# Reshaping an antibody against a Blastocystis ubiquitin-like protein

The target is a ubiquitin-like protein from Blastocystis, possibly a single domain of it.

Target sequence: MDFVAKKETGEAKPEGEDTIVIRVCDSEGNNVHFRVKSNTKMKKVFKNYSSKMGRDQSYFRFMYDGRCIGQDDTPESLGMEDGDHIDCELEQVGGF

The site spans strands and loops. It includes acidic D65, D87 and E89, basic R61 and R67, and nonpolar surfaces at C25, M63, C68 and F96.

The binder is an antibody Fv with this starting sequence: VH: EVQLQQSGPELVQPGASVKISCKTSGYDFTYYLMHWVKQSHGKSLEWIGGIMPLYDKTSYKQSFKDKATLTVDKSSSTAYMELNSLTSEDSAVYYCATGQLGYWGQGTLVTVSA VL: DILLTQSPAILSVSPGERVSFSCRASQSVSIKLHWFQQRINGSPRLLIEYATSLKSGIPSRFSGSGSGTDFTLTINSVESEDIADYYCQQTLSTPTTFGSGTKLEIK

Computed backbone of the complex, before any changes:
């Protein structure tokens, strides 16, 4: 299992040695947590998040540390650490 | 190491324009938002706008829409802000910043003389 | 636009004292509230992201708390190098906005 999606709970972490928790923060103040492997393609996170929100993926833009995240980026390629935040913005107006 | 080096101070007449540069190094310029921030003497910080070099897309605070123009030159990893029709109210230090405002230029002082 | 009100405007404390900075938002910003330090003649320096996350390289004497509308930056034992202005910033709503600032003075 590459990830577990849930609303922010602050609960116990899975036992995987190569997994981290990333927190997706949207423009409405929601926080959604994902547990992923360091080599998980970010497109899996985007797809899961967009499905959860009932929107096509193109509706959103995902940013890490002010950087646009590409579909083939991974937590490792972005230098992400456990507990790091991703900002989810509306594509037409977000990121600013 | 990430560096943002801004152009030097400007002393200009009312009605003139200035173009401030922000030359970057140490990170992948095209993938990060570049923000511009104004700080009037003794006052807080005010966001002017930002530009995403990857998409060549800009966003401006409404009050700066007719004042500031943001551009980039990807080949030189340099961002620019042009301020037009300057008045004394535009006298301030202007910063570029990136990486979710984790990295800042040194600031460019613009003084508009009467 | 979301207004951030910082209080007090000036804090004056002795070295080693604990100090707290207040930032109040005109509407909820969830956890998208960040803290900056600006020393005289310096550029802003990001201290804390997302209300509580200490930025790498920032001394552990700095901490942040709060969510929604009320946020606090704390220095648990002030050092002379902490003389600066401190600003909060919200990134929930465009345009991003900053508070009016609190000046920290050392007696």
């Amino acid at each position: 299992m590459d990830f577990v999606a849930k609303k922010e709970t602050g609960e116990a972490k899975p036992e995987g040695e190569d997994t981290i928790v990333i927190r997706v923060c949207d423009s409405e103040g929601n926080n959604v947590h994902f547990r992923v492997k360091s080599n998980t393609k970010m497109k899996k996170v985007f797809k899961n998040y967009s499905s959860k929100m009932g929107r096509d993926q193109s509706y959103f833009r995902f940013m890490y540390d002010g950087r646009c995240i590409g579909q083939d980026d991974t937590p490792e390629s972005l230098g992400m650490e456990d507990g790091d935040h991703i900002d989810c913005e509306l594509e037409q107006v977000g990121g600013f | 190491e990430v560096q943002l080096q801004q152009s030097g101070p400007e002393l200009v007449q009312p009605g003139a324009s200035v173009k401030i540069s922000c030359k970057t190094s140490g990170y992948d310029f095209t993938y990060y938002l570049m923000h511009w921030v104004k700080q009037s003497h003794g006052k807080s910080l005010e966001w002017i706008g930002g530009i995403m070099p990857l998409y060549d897309k800009t966003s401006y605070k409404q009050s700066f829409k007719d004042k500031a123009t943001l551009t980039v030159d990807k080949s030189s990893s340099t961002a620019y802000m042009e301020l037009n029709s300057l008045t004394s109210e535009d006298s301030a230090v202007y910063y570029c910043a990136t990486g979710q405002l984790g990295y800042w230029g040194q600031g460019t002082l613009v003084t508009v003389s009467a | 636009d979301i207004l951030l009100t910082q209080s007090p405007a000036i804090l004056s404390v002795s070295p080693g004292e604990r100090v707290s900075f207040s930032c109040r938002a005109s509407q909820s910003v969830s956890i998208k509230l960040h803290w900056f330090q600006q020393r005289i003649n310096g550029s802003p320096r990001l201290l804390i992201e997302y209300a509580t996350s200490l930025k790498s390289g920032i001394p552990s004497r700095f901490s942040g708390s709060g969510s929604g509308t009320d946020f606090t930056l704390t220095i648990n034992s002030v050092e002379s190098e902490d003389i600066a202005d401190y600003y909060c910033q919200q990134t929930l709503s465009t345009p991003t906005t900053f508070g009016s600032g609190t000046k920290l003075e050392i007696k």

Binder residues are marked HC (heavy chain) or LC (light chain), and unmarked residues belong to the target. Numbering runs sequentially along each chain. All structures and binding effects here are computed, so experiments could show something different.

## Mutant 1: HC G50Y + LC Y50H

HC G50 grazes F96, while LC Y50 lies against C25 and H85 and hydrogen-bonds to D87. What happens when they become tyrosine and histidine, respectively?

Result: Computed binding goes down sharply, and no reliable pose emerges. Crowding near F96 or loss of the LC tyrosine's contacts could be responsible. The starting sequence remains the working design.

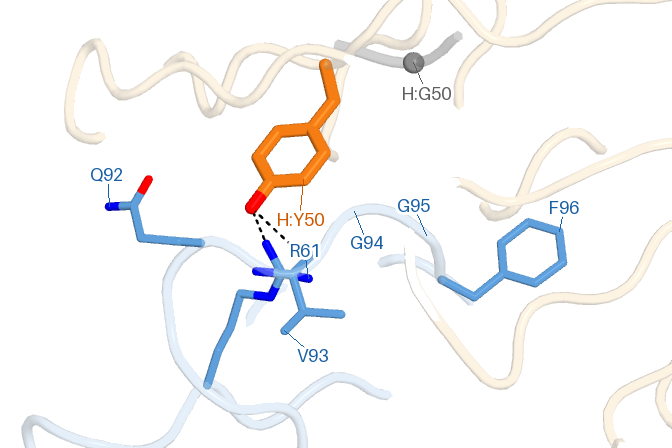
HC G50Y near G94, G95 and F96, with the old side chain gray, the new one orange and target residues blue. Dashes in these pictures mark polar contacts in a single prediction; only those that persist from model to model count as bonds in the text.

## Mutant 2: HC K57E + HC Q100L

HC K57 hydrogen-bonds to the E91 backbone but sits near the similarly charged R61. HC Q100 rests on D65. How does a charge reversal at the first fare alongside leucine at the second?

Result: Computed binding is about level, so neither replacement is kept. HC E57 forms a salt bridge with R61, and HC L100 still touches D65, adding a backbone hydrogen bond. These gains may be offset by losing the E91 bond or by placing leucine beside an acid.

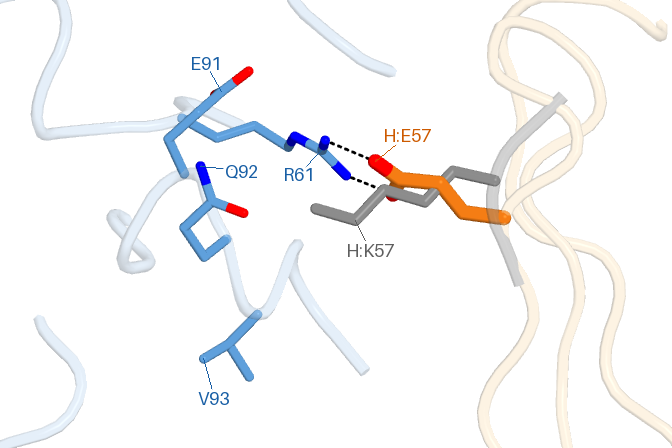
HC K57E with R61 and E91.

## Mutant 3: HC G50N + LC K32F

HC G50 has only a glancing contact with F96. LC K32 forms salt bridges with D87 and E89, touches C25 and hydrogen-bonds to its backbone. What do asparagine and phenylalanine do here?

Result: The pair is expected to hurt badly and is dropped. The complex cannot be modelled with confidence. Phenylalanine cannot form salt bridges, a plausible cause, though the asparagine may contribute.

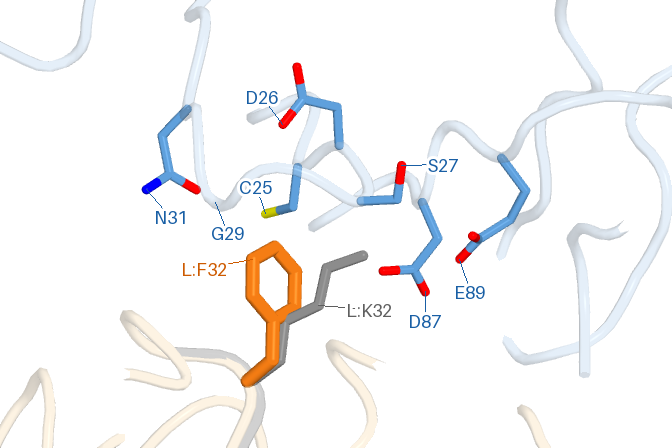
LC K32F laid onto the working design's pose, near C25, D87 and E89.

## Mutant 4: LC K32G

What if the only replacement is glycine for LC K32, the partner of C25, D87 and E89?

Result: Computed binding falls steeply, with no dependable pose, and lysine stays. This single replacement suggests that a positive side chain reaching the two acids anchors the interface, although glycine may also loosen the loop.

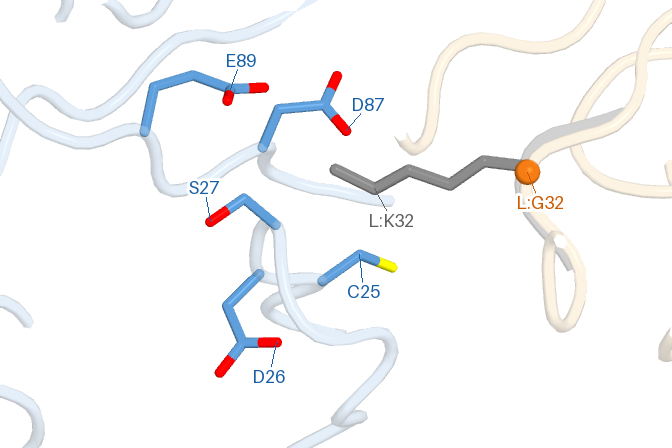
LC K32G overlaid on the working design's pose, beside C25, D87 and E89.

## Mutant 5: HC Y55H + LC Y50H

HC Y55 brushes C68, and LC Y50 meets C25, H85 and D87. What follows when both become histidine?

Result: A large drop in computed binding rules this mutant out. Its placement on the target is uncertain. LC Y50H, shared with mutant 1, is a reasonable suspect but is not tested alone.

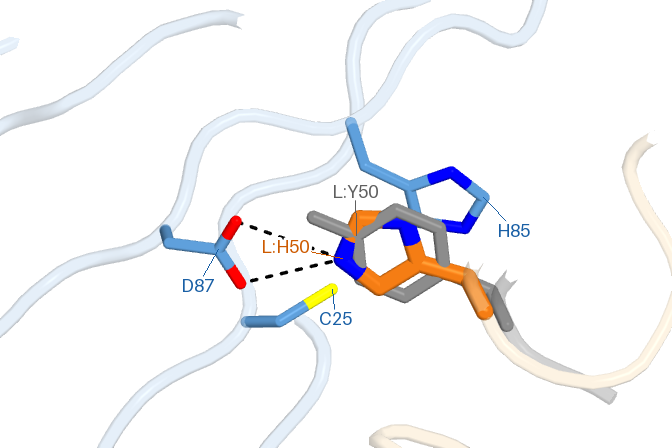
LC Y50H with C25, H85 and D87.

## Mutant 6: LC Y50F + LC T94G

LC Y50 contacts C25 and H85 and hydrogen-bonds to D87, while LC T94 skims V93 and F96. What is the effect of phenylalanine and glycine?

Result: Together they are expected to hurt greatly, and the working design stands. No convincing pose is found. Phenylalanine keeps the ring but lacks the hydroxyl, so the D87 bond may matter, though added flexibility from glycine could also explain the loss.

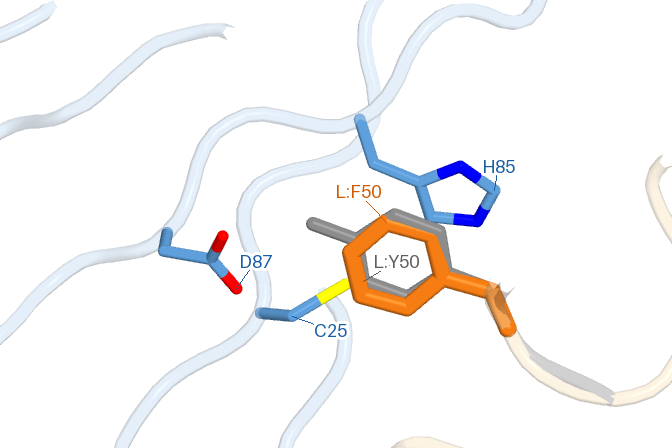
LC Y50F placed on the working design's pose, near C25, H85 and D87.

## Mutant 7: LC Y50S

Serine, like tyrosine, carries a hydroxyl. How does it fare in place of LC Y50, facing C25, H85 and D87?

Result: Computed binding goes far down, leaving no trustworthy pose, and tyrosine is retained. Taken with the histidine and phenylalanine mutants, this suggests the position needs both a ring for packing and a hydroxyl held far enough out to reach D87.

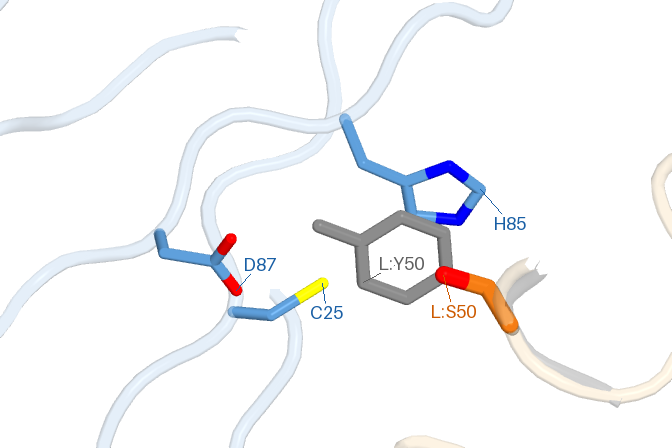
LC Y50S superimposed on the working design's pose, with C25, H85 and D87.

## Mutant 8: HC Q100R

HC Q100, in the third heavy-chain binding loop, leans on D65. What does arginine do there?

Result: Computed binding goes up, and this mutant becomes the working design. HC R100 keeps the D65 contact and adds a salt bridge with D87. A long, positive side chain probably suits this acidic patch.

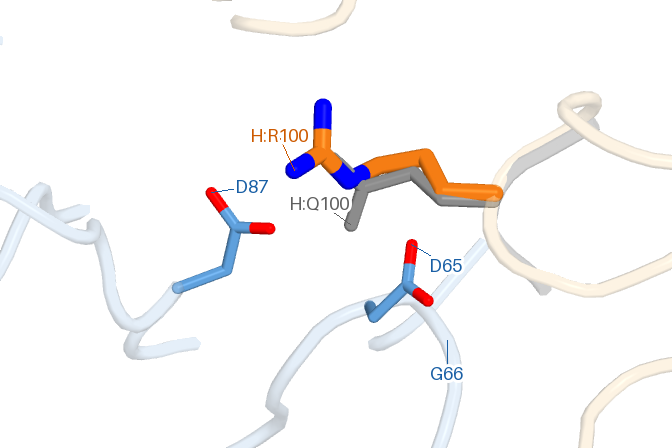
HC Q100R with D65, G66 and D87.

## Mutant 9: HC Y32V + HC K57E

HC Y32 lies against G66 and R67. HC K57 bonds to the E91 backbone, close to positive R61. What comes of valine and glutamate at these positions?

Result: The pair is expected to help, and both replacements are carried forward. HC V32 keeps only the R67 contact, while HC E57 forms a salt bridge with R61 and touches F96. Turning repulsion into attraction is a plausible benefit, but the same reversal brings no net gain in mutant 2, so it cannot take sole credit.

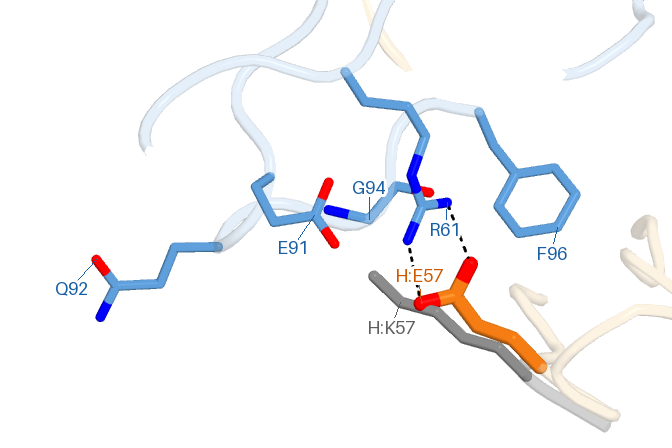
HC K57E with R61, E91 and F96.

## Mutant 10: LC I31K

LC I31 sits against the target's N31. How does lysine compare?

Result: Computed binding drops heavily, so isoleucine stays. The lysine finds no lasting contact with the target. Lost packing may be the reason, and another positive charge might also disturb neighbouring LC K32.

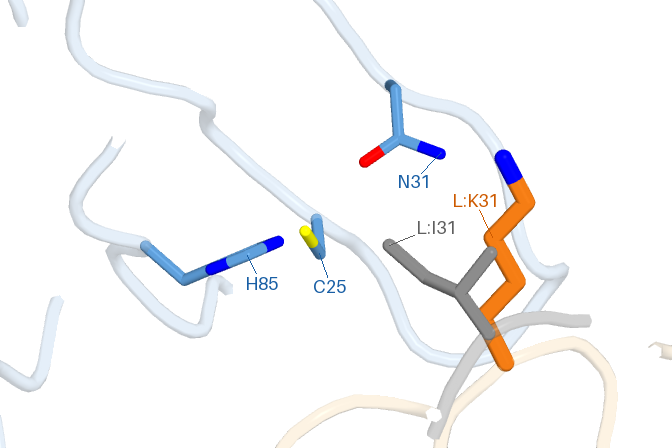
LC I31K with the target's C25, N31 and H85.

## Mutant 11: HC I51T + HC Y55F

HC I51 scarcely reaches F96, and HC Y55 now rests on R61. What happens with threonine and phenylalanine?

Result: Computed binding rises, and both join the working design. HC T51 remains marginal to F96, while HC F55 contacts both R61 and C68. HC L54 also meets C68 and HC R100 gains a backbone hydrogen bond with D65, although HC E57 leaves F96. Better nonpolar packing around C68 may explain the gain, but the two replacements are not separated.

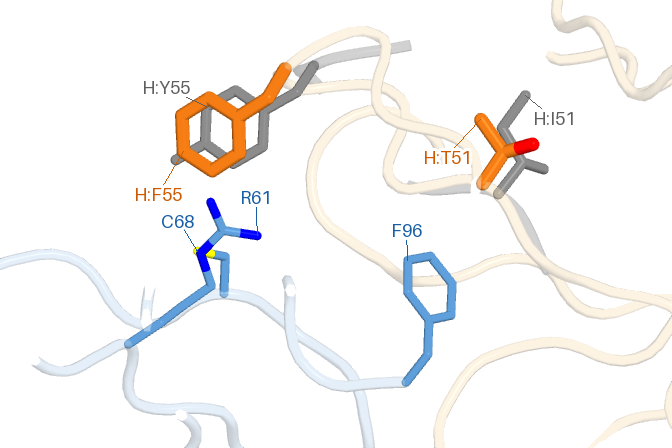
HC I51T + HC Y55F with R61, C68 and F96.

## Mutant 12: HC R100Y + LC L92I

HC R100 now holds D65 through packing and a backbone hydrogen bond, and LC L92 touches S27. How do tyrosine and isoleucine perform?

Result: They are expected to hurt severely and are discarded. HC Y100 keeps the D65 contacts, adds G66 and hydrogen-bonds to D87, and LC I92 still touches S27. However, LC S30 loses its packing with G29, and LC K32 its bond to the C25 backbone. The local contacts do not explain the drop, which may reflect these light-chain losses or the missing positive charge.

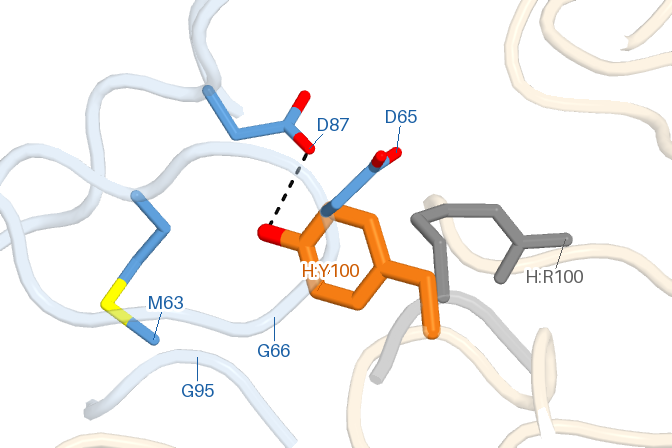
HC R100Y with D65, G66 and D87.

## Mutant 13: HC L33V + HC F55E

HC L33 nestles among M63, G66 and F96, with a backbone hydrogen bond to G66. HC F55 covers R61 and C68. What do valine and glutamate bring?

Result: Computed binding goes down a long way, and neither is adopted. HC V33 keeps the backbone bond and F96 but no longer packs against M63 or G66. HC E55 loses the ring's contacts and sits near negative E91. Elsewhere, some contacts form and others break. Reduced packing and charge repulsion may both contribute.

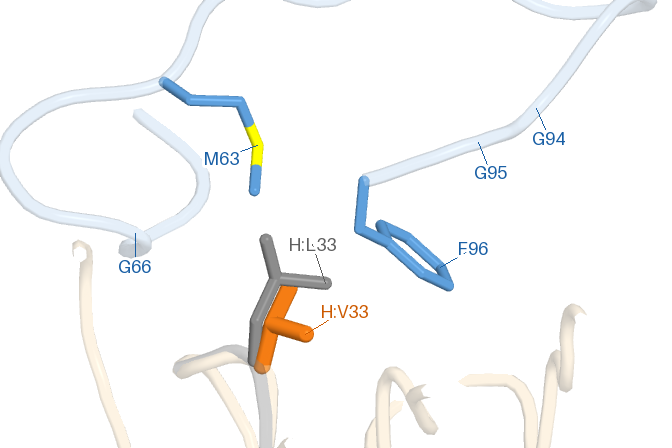
HC L33V with M63, G66 and F96.

## Mutant 14: HC V32F + HC L33T

HC V32 touches R67, and HC L33 contacts M63, G66 and F96. What if these neighbours become phenylalanine and threonine?

Result: The working design is unchanged, because computed binding falls sharply. HC F32 adds contact with G66. HC T33 keeps F96 and the G66 bond and hydrogen-bonds to the G95 backbone, but gives up packing with M63 and G66. HC M52 gains contacts with R61, M63 and G95. The additions may not compensate for leucine's nonpolar fit, though the phenylalanine could share the blame.

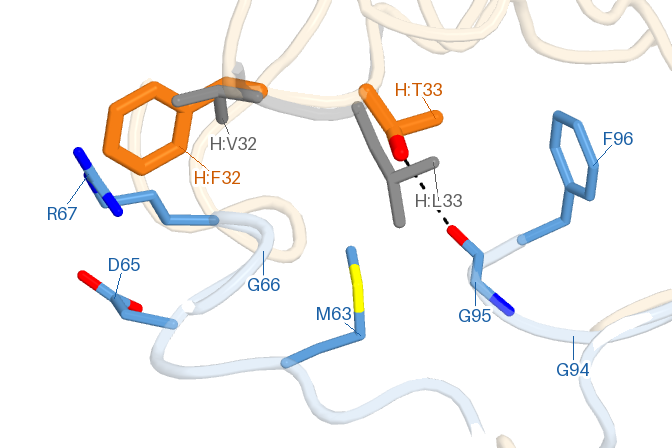
HC V32F + HC L33T with M63, G66, R67, G95 and F96.

## Mutant 15: HC V32Q + HC G50E

HC V32 lies against R67, and HC G50 just reaches F96. What is expected from glutamine and glutamate?

Result: This pair is expected to hurt greatly and is not kept. HC Q32 touches G66 and R67, while HC E50 finds no stable partner. HC L33 and HC W47 both lose F96, and HC L33 stops packing against G66, despite new polar contacts at D87 and D26. Glutamate probably disrupts the nonpolar surroundings of F96, consistent with the large losses in both other mutants that enlarge HC G50.

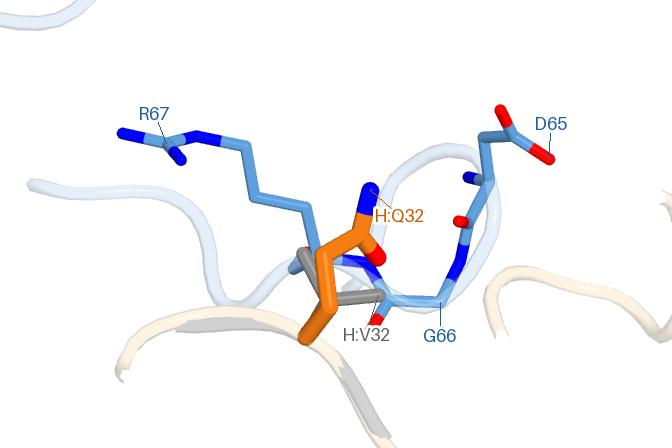
HC V32Q with D65, G66 and R67.

## The final design

The best design is mutant 11, which carries HC Y32V + HC I51T + HC Y55F + HC K57E + HC Q100R. Its computed binding is far above that of the start, and its interface is modelled with confidence.

Final sequence: VH: EVQLQQSGPELVQPGASVKISCKTSGYDFTYVLMHWVKQSHGKSLEWIGGTMPLFDETSYKQSFKDKATLTVDKSSSTAYMELNSLTSEDSAVYYCATGRLGYWGQGTLVTVSA VL: DILLTQSPAILSVSPGERVSFSCRASQSVSIKLHWFQQRINGSPRLLIEYATSLKSGIPSRFSGSGSGTDFTLTINSVESEDIADYYCQQTLSTPTTFGSGTKLEIK

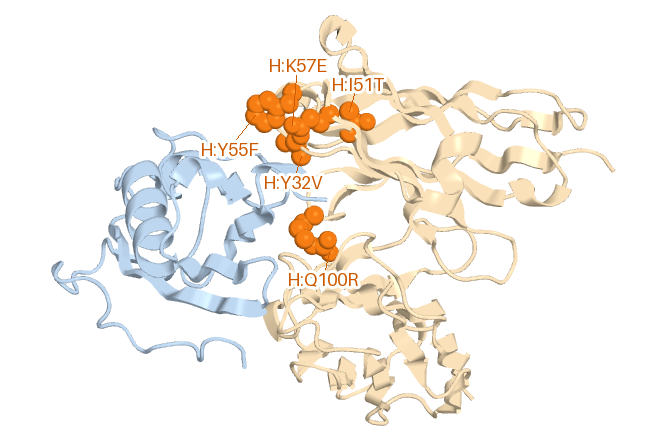
The final complex, with the target pale blue, the binder pale orange and side chains that differ from the start as orange spheres.

## What this target wants from a binder

On the light chain, the predictions favor lysine at LC 32 for D87 and E89, tyrosine at LC 50 for C25, H85 and D87, and isoleucine over lysine at LC 31. Single replacements support each choice, as one does for arginine at HC 100 beside D65, although its D87 salt bridge is absent from the final model.

Paired replacements give less certain support for leucine at HC 33 against M63 and F96, phenylalanine at HC 55 over R61 and C68, and glutamate at HC 57 opposite R61. Valine appears sufficient at HC 32 beside R67.

The predictions argue against removing positive charge from the acidic patch, shortening HC L33, enlarging HC G50 or placing an acid at HC 55. They also favor preserving established packing, since several mutants gain hydrogen bonds and still lose computed binding.